The starting design is a minibinder of 63 residues directed at a recombinase family protein from Clostridium gasigenes. It lays its first helix along the target, with support from the second.

Target sequence: MIGIYVKANDLVSENEQANFCEKGLKSDEKSKTTIYSDIGNCRIELKNLIENVKAGKIKKVICSELSRFSRRNNEIIELLDIFNENNVRLVINNEDIDYSIMKRVILDINEIKTT

Starting binder: MSEDDEDLYYKIIYLIAKALKKIAKGGDEDAAEKLRELVKAFRENPENPELIKEFMKYVEALA

Co-folded model of the target and the binder:
Amino acid sequence: MIGIYVKANDLVSENEQANFCEKGLKSDEKSKTTIYSDIGNCRIELKNLIENVKAGKIKKVICSELSRFSRRNNEIIELLDIFNENNVRLVINNEDIDYSIMKRVILDINEIKTT
Amino acid sequence: MSEDDEDLYYKIIYLIAKALKKIAKGGDEDAAEKLRELVKAFRENPENPELIKEFMKYVEALA
Repeated sequence: MIGIYVKANDLVSENEQANFCEKGLKSDEKSKTTIYSDIGNCRIELKNLIENVKAGKIKKVICSELSRFSRRNNEIIELLDIFNENNVRLVINNEDIDYSIMKRVILDINEIKTT
Repeated sequence: MSEDDEDLYYKIIYLIAKALKKIAKGGDEDAAEKLRELVKAFRENPENPELIKEFMKYVEALA
């Protein structure tokens, strides 16, 4: 199963993000795809996505931008680790993510934000 | 700080990771030097809105 994650402030923006993520789907992938949408300050659907990843139900996760998951470096790193440990492909902005490269960049740049 | 600034920050993080992946594949030393310059500028002023434009232009030019 494929999971699309959307985080938006309203239904119009939610639909636009979902459409963006759906553009990369092959014809045989559309029926295997579930959209997990959170609107506002809610993270319920992200939690449901993560539970299904840990249960081995999801093989690929698609999102438009990293910041949809979180705006905190430690939370993004935790998600990257969860996806990697469960053999999930992560696709951001229609590009497959290399977990080791992404984590290294986040960690190296994070040192700038501390004095 | 603002959500827009944090979204920009993670867009730049994504672009850096994408560039590193491309450079590792091709071994282009000139591209690697340019990336180091852009990363230095980002480290010095992470809230500079012009940097996203420079990163996007740079990444588009990579083979």

Residues numbered above 63 are the target's throughout. At one end of the first helix, the binder's Glu3, Glu6 and Asp7 pair with the target's Arg71. Further along, Ile13, Ile16, Ala17 and Leu20 cover a hydrophobic face formed by the target's Ile101, Met102, Val105 and Ile109. All structures and effects described here are computed, not measured, with each predicted complex assessed at its interface. Every trial modifies the reference, the best design so far.

The first trial combines Y9H, Y10S and P46V, and scores far below the starting design. No reliable binding pose emerges. Binder Tyr9 had rested on Ile109 and Lys113, and Tyr10 among Ser67, Arg71, Asn73 and Ile76, so shrinking both plausibly removes too much contact surface.

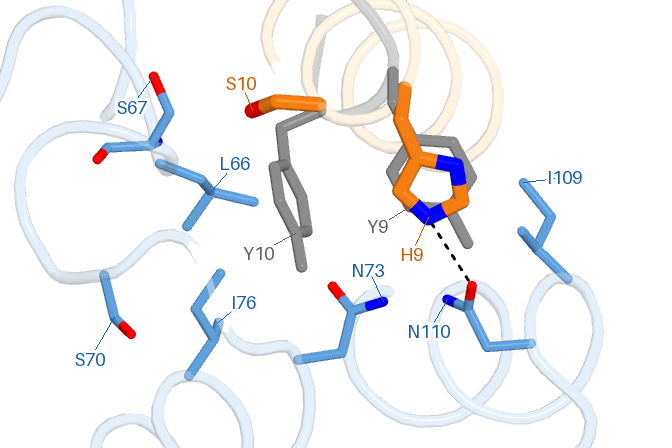
Y10S and Y9H near the target's Ser67, Asn73, Ile76 and Ile109, with old side chains gray, new ones orange and target residues blue. These views use one predicted model apiece and draw its polar contacts as dashes; the text goes by what most predictions agree on, which may be fewer bonds.

E6K, Y10F and P46T together give a predicted gain and become the reference. Phe10 keeps the tyrosine's packing but gives up its hydrogen bonds to the target's Asn73, which now bonds with Tyr9. Lys6 still lies against Arg71 without the salt bridge, and Thr46 adds a hydrogen bond to Lys113. Their separate effects are unknown, but the ring at position 10 appears able to do without its hydroxyl.

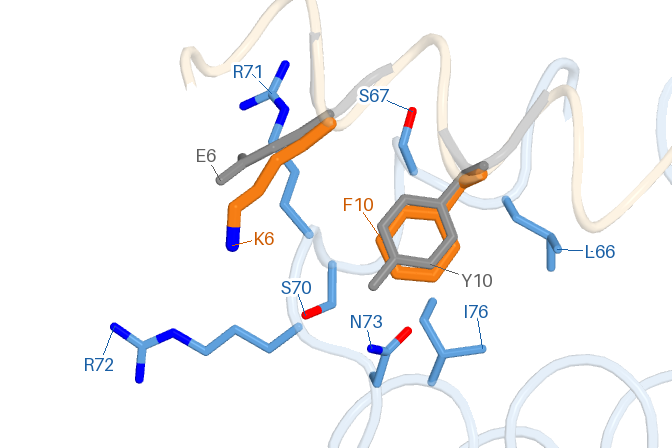
Y10F and E6K beside the target's Ser67, Arg71, Asn73 and Ile76.

With A17P, K18H and R43K, the design is far less likely to bind, by the model, and has no dependable pose. The original side chains touched the target's Met102, Glu95 and Ile109, respectively. Proline is the obvious suspect, since it breaks backbone hydrogen bonding in the middle of the main binding helix.

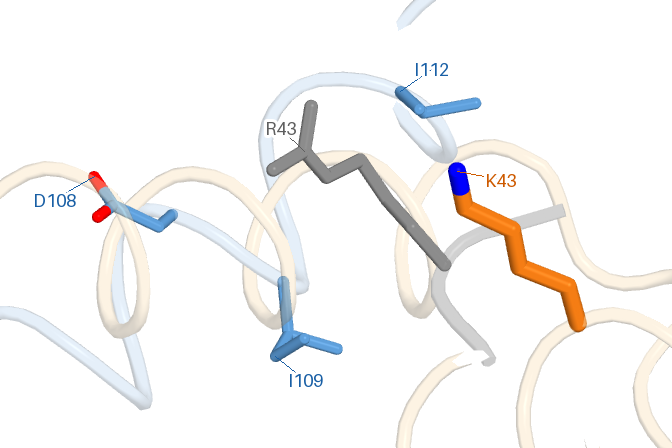
R43K, laid onto the earlier design's pose, near the target's Asp108, Ile109 and Ile112.

E3Y, I16V and K21L bring a large predicted loss, again without a credible pose. Binder Glu3 and Lys21 had formed salt bridges with Arg71 and Glu95, which neither replacement can make, and valine has less reach toward Val105 than Ile16.

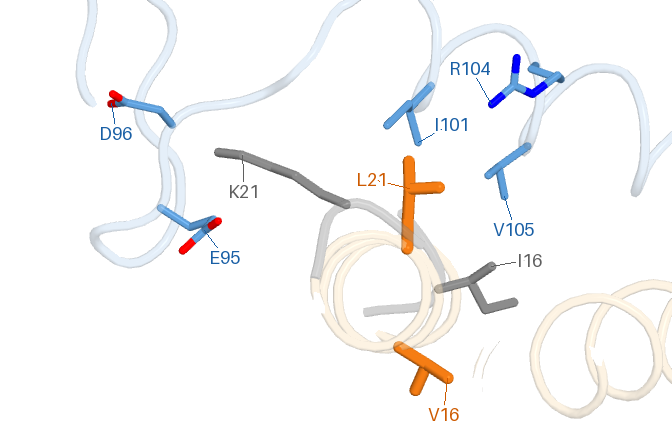
K21L and I16V, superposed on the earlier design's pose, near the target's Glu95, Asp96 and Val105.

Y14H alone is expected to make a weaker binder. Tyr14 hydrogen-bonds to the backbone of the target's Ile92 and lies against Ile92, Asn93, Glu95 and Ile97. Histidine keeps Ile92 and Ile97 and picks up Met102, but loses the rest, probably because it is too short to span this site.

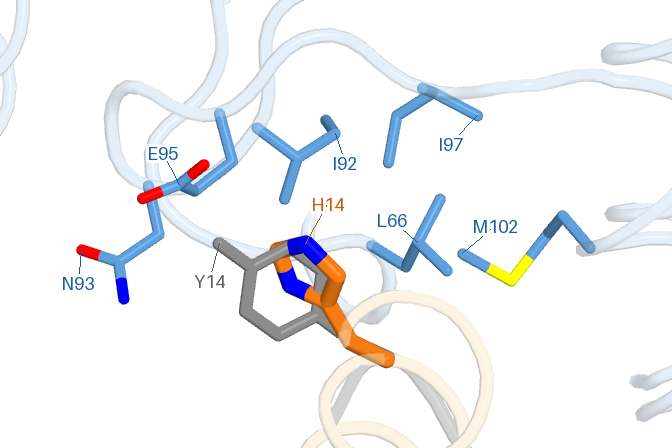
Y14H among the target's Ile92, Asn93, Glu95, Ile97 and Met102.

The combination of E3D, A24L and V39M scores above the reference and replaces it. Asp3 preserves the salt bridge to Arg71. Leu24 reaches the target's Ile101, where alanine made no lasting contact, and Met39 settles against Asp108 and Ile109, where valine only grazed the latter. The added hydrophobic coverage is a likely explanation, though no replacement is tested alone.

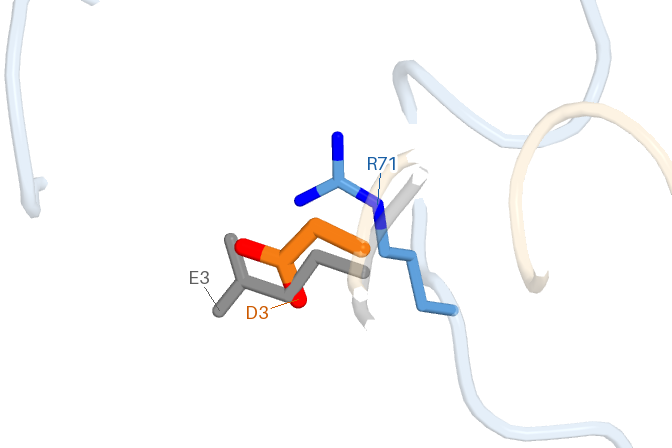
E3D next to the target's Arg71.

R43I is predicted to destabilize the complex severely. Isoleucine touches the target's Ile109, Ile112 and Lys113, but cannot make the hydrogen bond that Arg43 donates to the backbone of Asp108. Elsewhere, Asp7 loses a salt bridge to Arg68 and Tyr9 a hydrogen bond to Asn110. Extra nonpolar contact seems a poor substitute for this polar anchor.

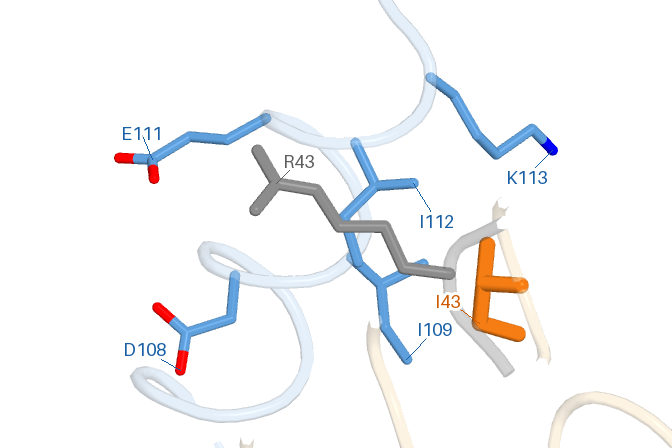
R43I beside the target's Asp108, Ile109, Ile112 and Lys113.

A variant carrying K6M, I13R and L24P scores far below the reference and cannot be placed with confidence. Binder Ile13 had nestled among Val105, Ile106 and Ile109, an unfavorable setting for a charge. Proline may also distort the helix where Leu24 met Ile101.

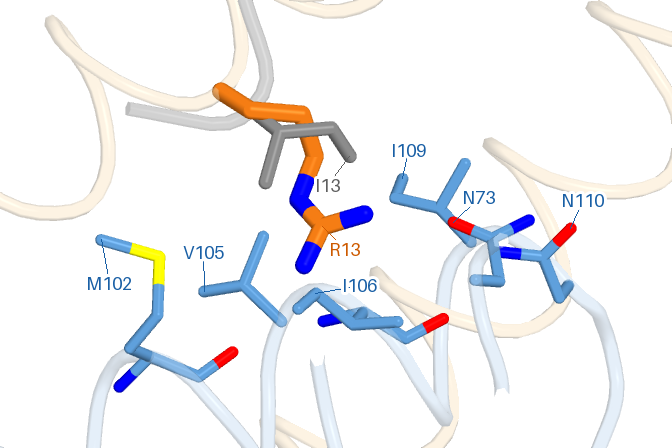
I13R, laid onto the earlier design's pose, facing the target's Val105, Ile106 and Ile109.

D4E leaves the prediction essentially unchanged and is not kept. Neither side chain makes lasting contact with the target, and the charge is the same.

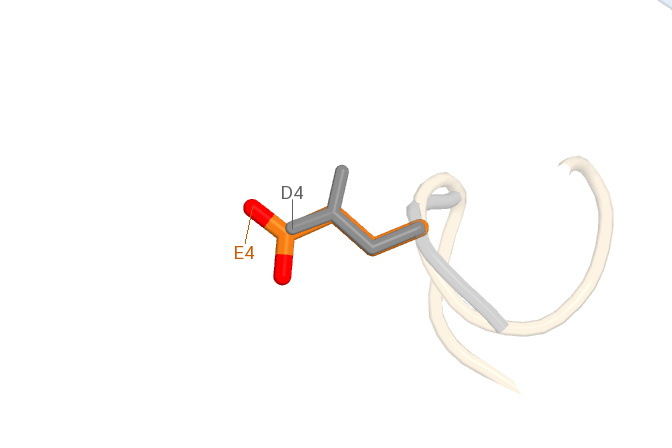
D4E, with no target residue near enough to be drawn.

D3Q, I16Y and M39Y make binding much less likely, by the model, and leave the pose uncertain. Glutamine lacks the charge that paired Asp3 with the target's Arg71, while the tyrosines may be too bulky for the spaces against Val105 and Ile109.

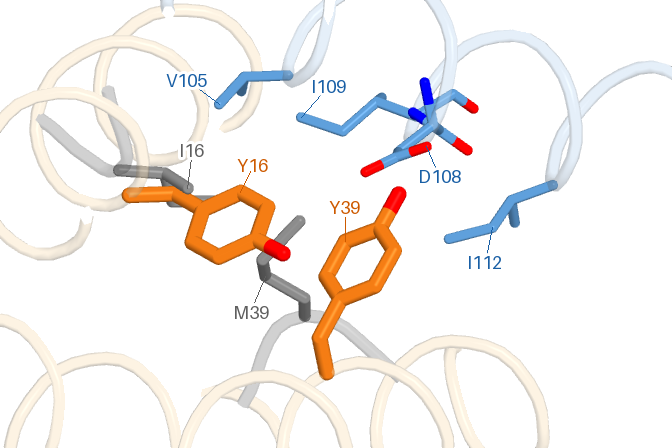
M39Y and I16Y near the target's Val105, Asp108, Ile109 and Ile112.

For K6Y, I13T and K18R, the predicted loss is large, with no convincing pose. Arginine could in principle keep the salt bridge from Lys18 to the target's Glu95. Threonine, like arginine before it at position 13, brings polarity to a hydrophobic patch, although neither is tested alone.

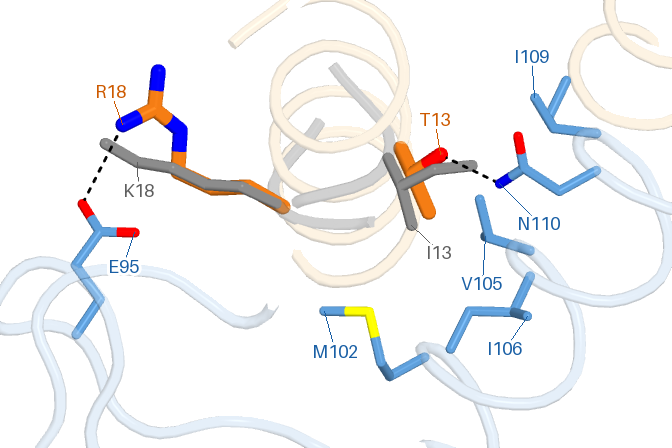
I13T and K18R near the target's Glu95, Val105, Ile106 and Ile109.

K6R, Y9D and R43V are expected to yield a much weaker binder, whose placement is unresolved. Binder Tyr9 had hydrogen-bonded to Asn73 and Asn110 while covering Ile109, a span that aspartate is unlikely to manage. Valine also removes the side chain that bonded to the backbone of Asp108.

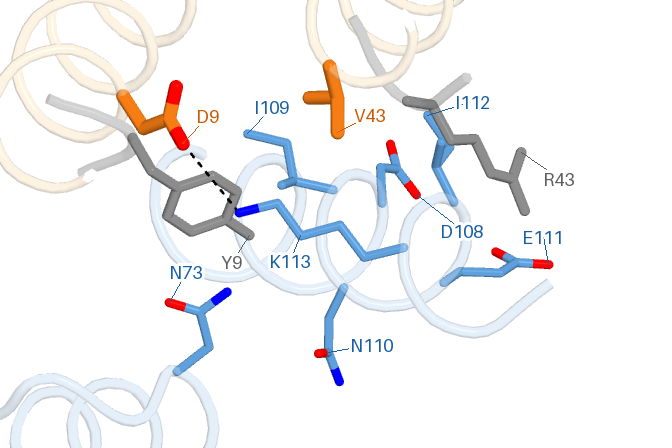
R43V and Y9D near the target's Asn73, Asp108, Ile109 and Asn110.

Together, K6S, K21R and R43Y score far below the reference. Ser6 and Arg21 retain their predecessors' contacts, whereas Tyr43 stays on the target's Ile109 but loses the bond to Asp108. Tyr9 and Tyr14 also lose hydrogen bonds, and like charges approach each other across the interface. The resemblance to R43I suggests that losing Arg43 contributes.

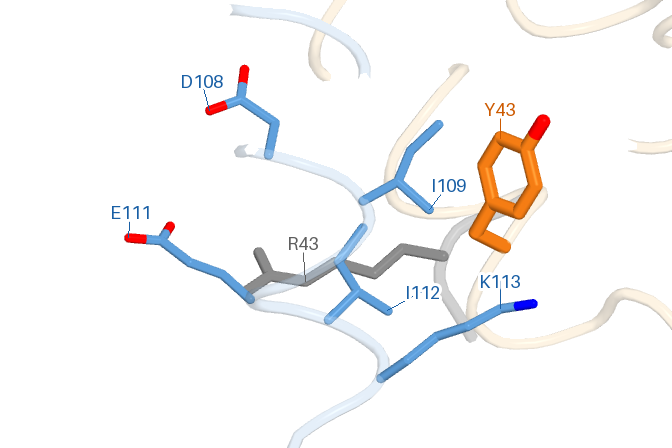
R43Y beside the target's Asp108, Ile109 and Ile112.

A32M, N48S and F55I are predicted to stabilize the complex and are carried forward. These positions lie in the binder's second helix, a loop and the third helix. None steadily touches the target before or after, so the contacts do not explain the gain.

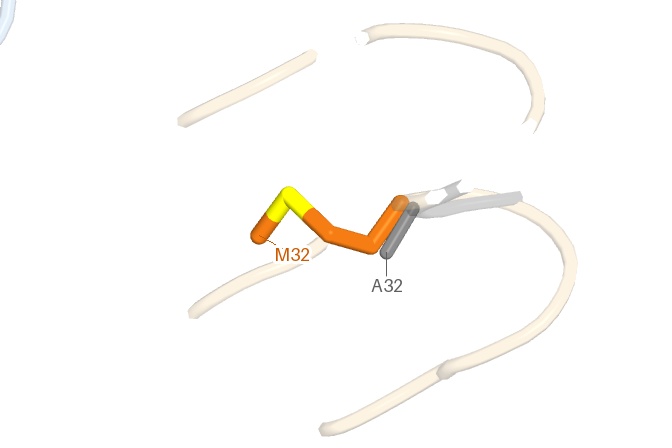
A32M, with no target residue within drawing distance.

D7K, L24Y and F42L produce a large predicted loss. Binder Asp7 had hydrogen-bonded to Ser67 and paired with Arg68 and Arg71, whereas lysine forfeits these bonds and sets a positive charge near Arg68. Tyr24 keeps Ile101 and adds a hydrogen bond to Arg104, and Leu42 still meets Ile109, so the charge reversal is the likeliest cause.

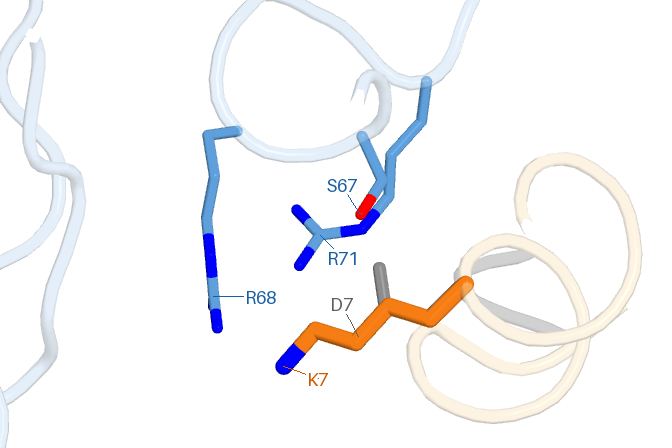
D7K facing the target's Ser67, Arg68 and Arg71.

With M56K alone, the design is more likely to bind, by the model, and becomes the reference. Neither residue at this third-helix position engages the target, so any benefit is presumably indirect.

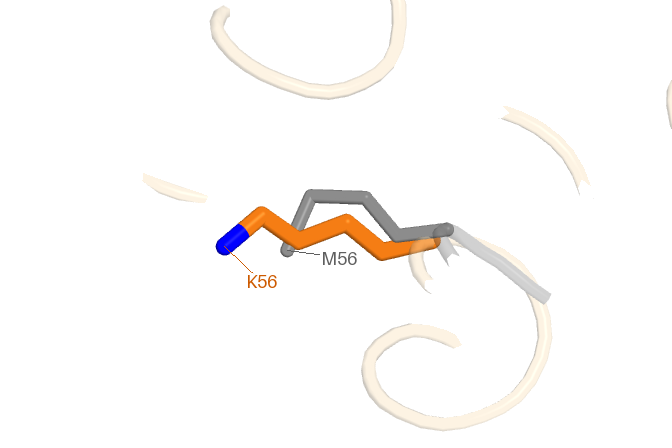
M56K, with no target residue close enough to show.

K11F, E33R and E54I score far below the reference and give no trustworthy pose. Lys11 only brushed the target's Asn93, and the other positions had no stable contact, so the interface offers little explanation.

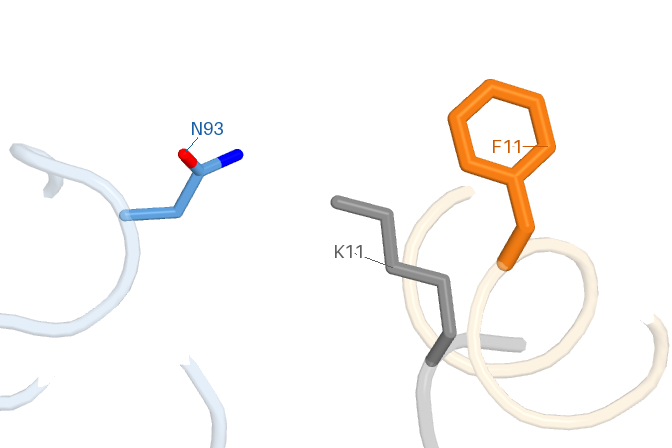
K11F, superposed on the earlier design's pose, near the target's Asn93.

D5G, E33R and K53R are predicted to destabilize the complex greatly. None of these positions holds a contact with the target, yet binder Tyr14 and Lys21 lose their hydrogen bonds to the backbones of Ile92 and Asp96. Glycine may loosen the first helix, or E33R, shared with the previous trial, may be responsible.

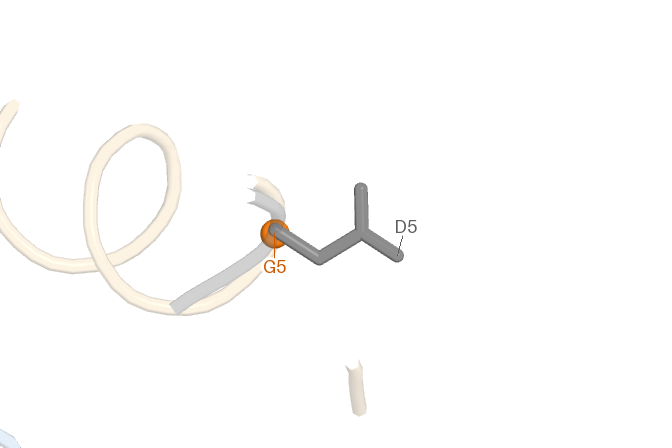
D5G, with no target residue in drawing range.

The best design overall is the reference established by M56K, which also carries E3D, E6K, Y10F, A24L, A32M, V39M, P46T, N48S and F55I. It scores far above the starting design, and its interface is predicted with confidence.

Final binder: MSDDDKDLYFKIIYLIAKALKKILKGGDEDAMEKLRELMKAFRENTESPELIKEIKKYVEALA

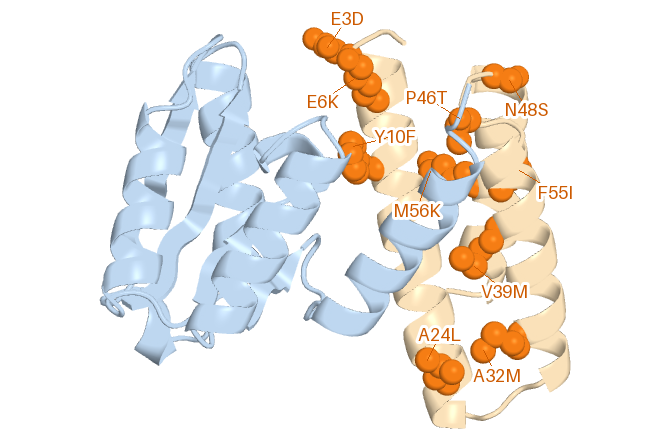
The final complex, with the target pale blue, the binder pale orange and side chains that differ from the start as orange spheres.

Against this target, the predictions favor a helix with a hydrophobic middle and polar anchors on either side. Nonpolar side chains at binder positions 13, 16, 17, 20 and 24, joined by Met39 and Phe42, cover the target's face from Ile101 to Ile109. Acidic residues at positions 3 and 7 suit the patch around Arg68 and Arg71, while lysines at 18 and 21 meet Glu95 and the Asp96 backbone. Position 10 appears to need a ring, and tyrosines at 9 and 14 combine packing with hydrogen bonds.

Single replacements give the firmest evidence, supporting Tyr14 and Arg43, which forms a salt bridge with the target's Asp108 in the final model. Less directly, the predictions argue against proline in the binding helix, polar residues at position 13, smaller side chains at 9 and 10, and positive charge at 7. Positions away from the interface also deserve care, since replacements there move the predictions in both directions.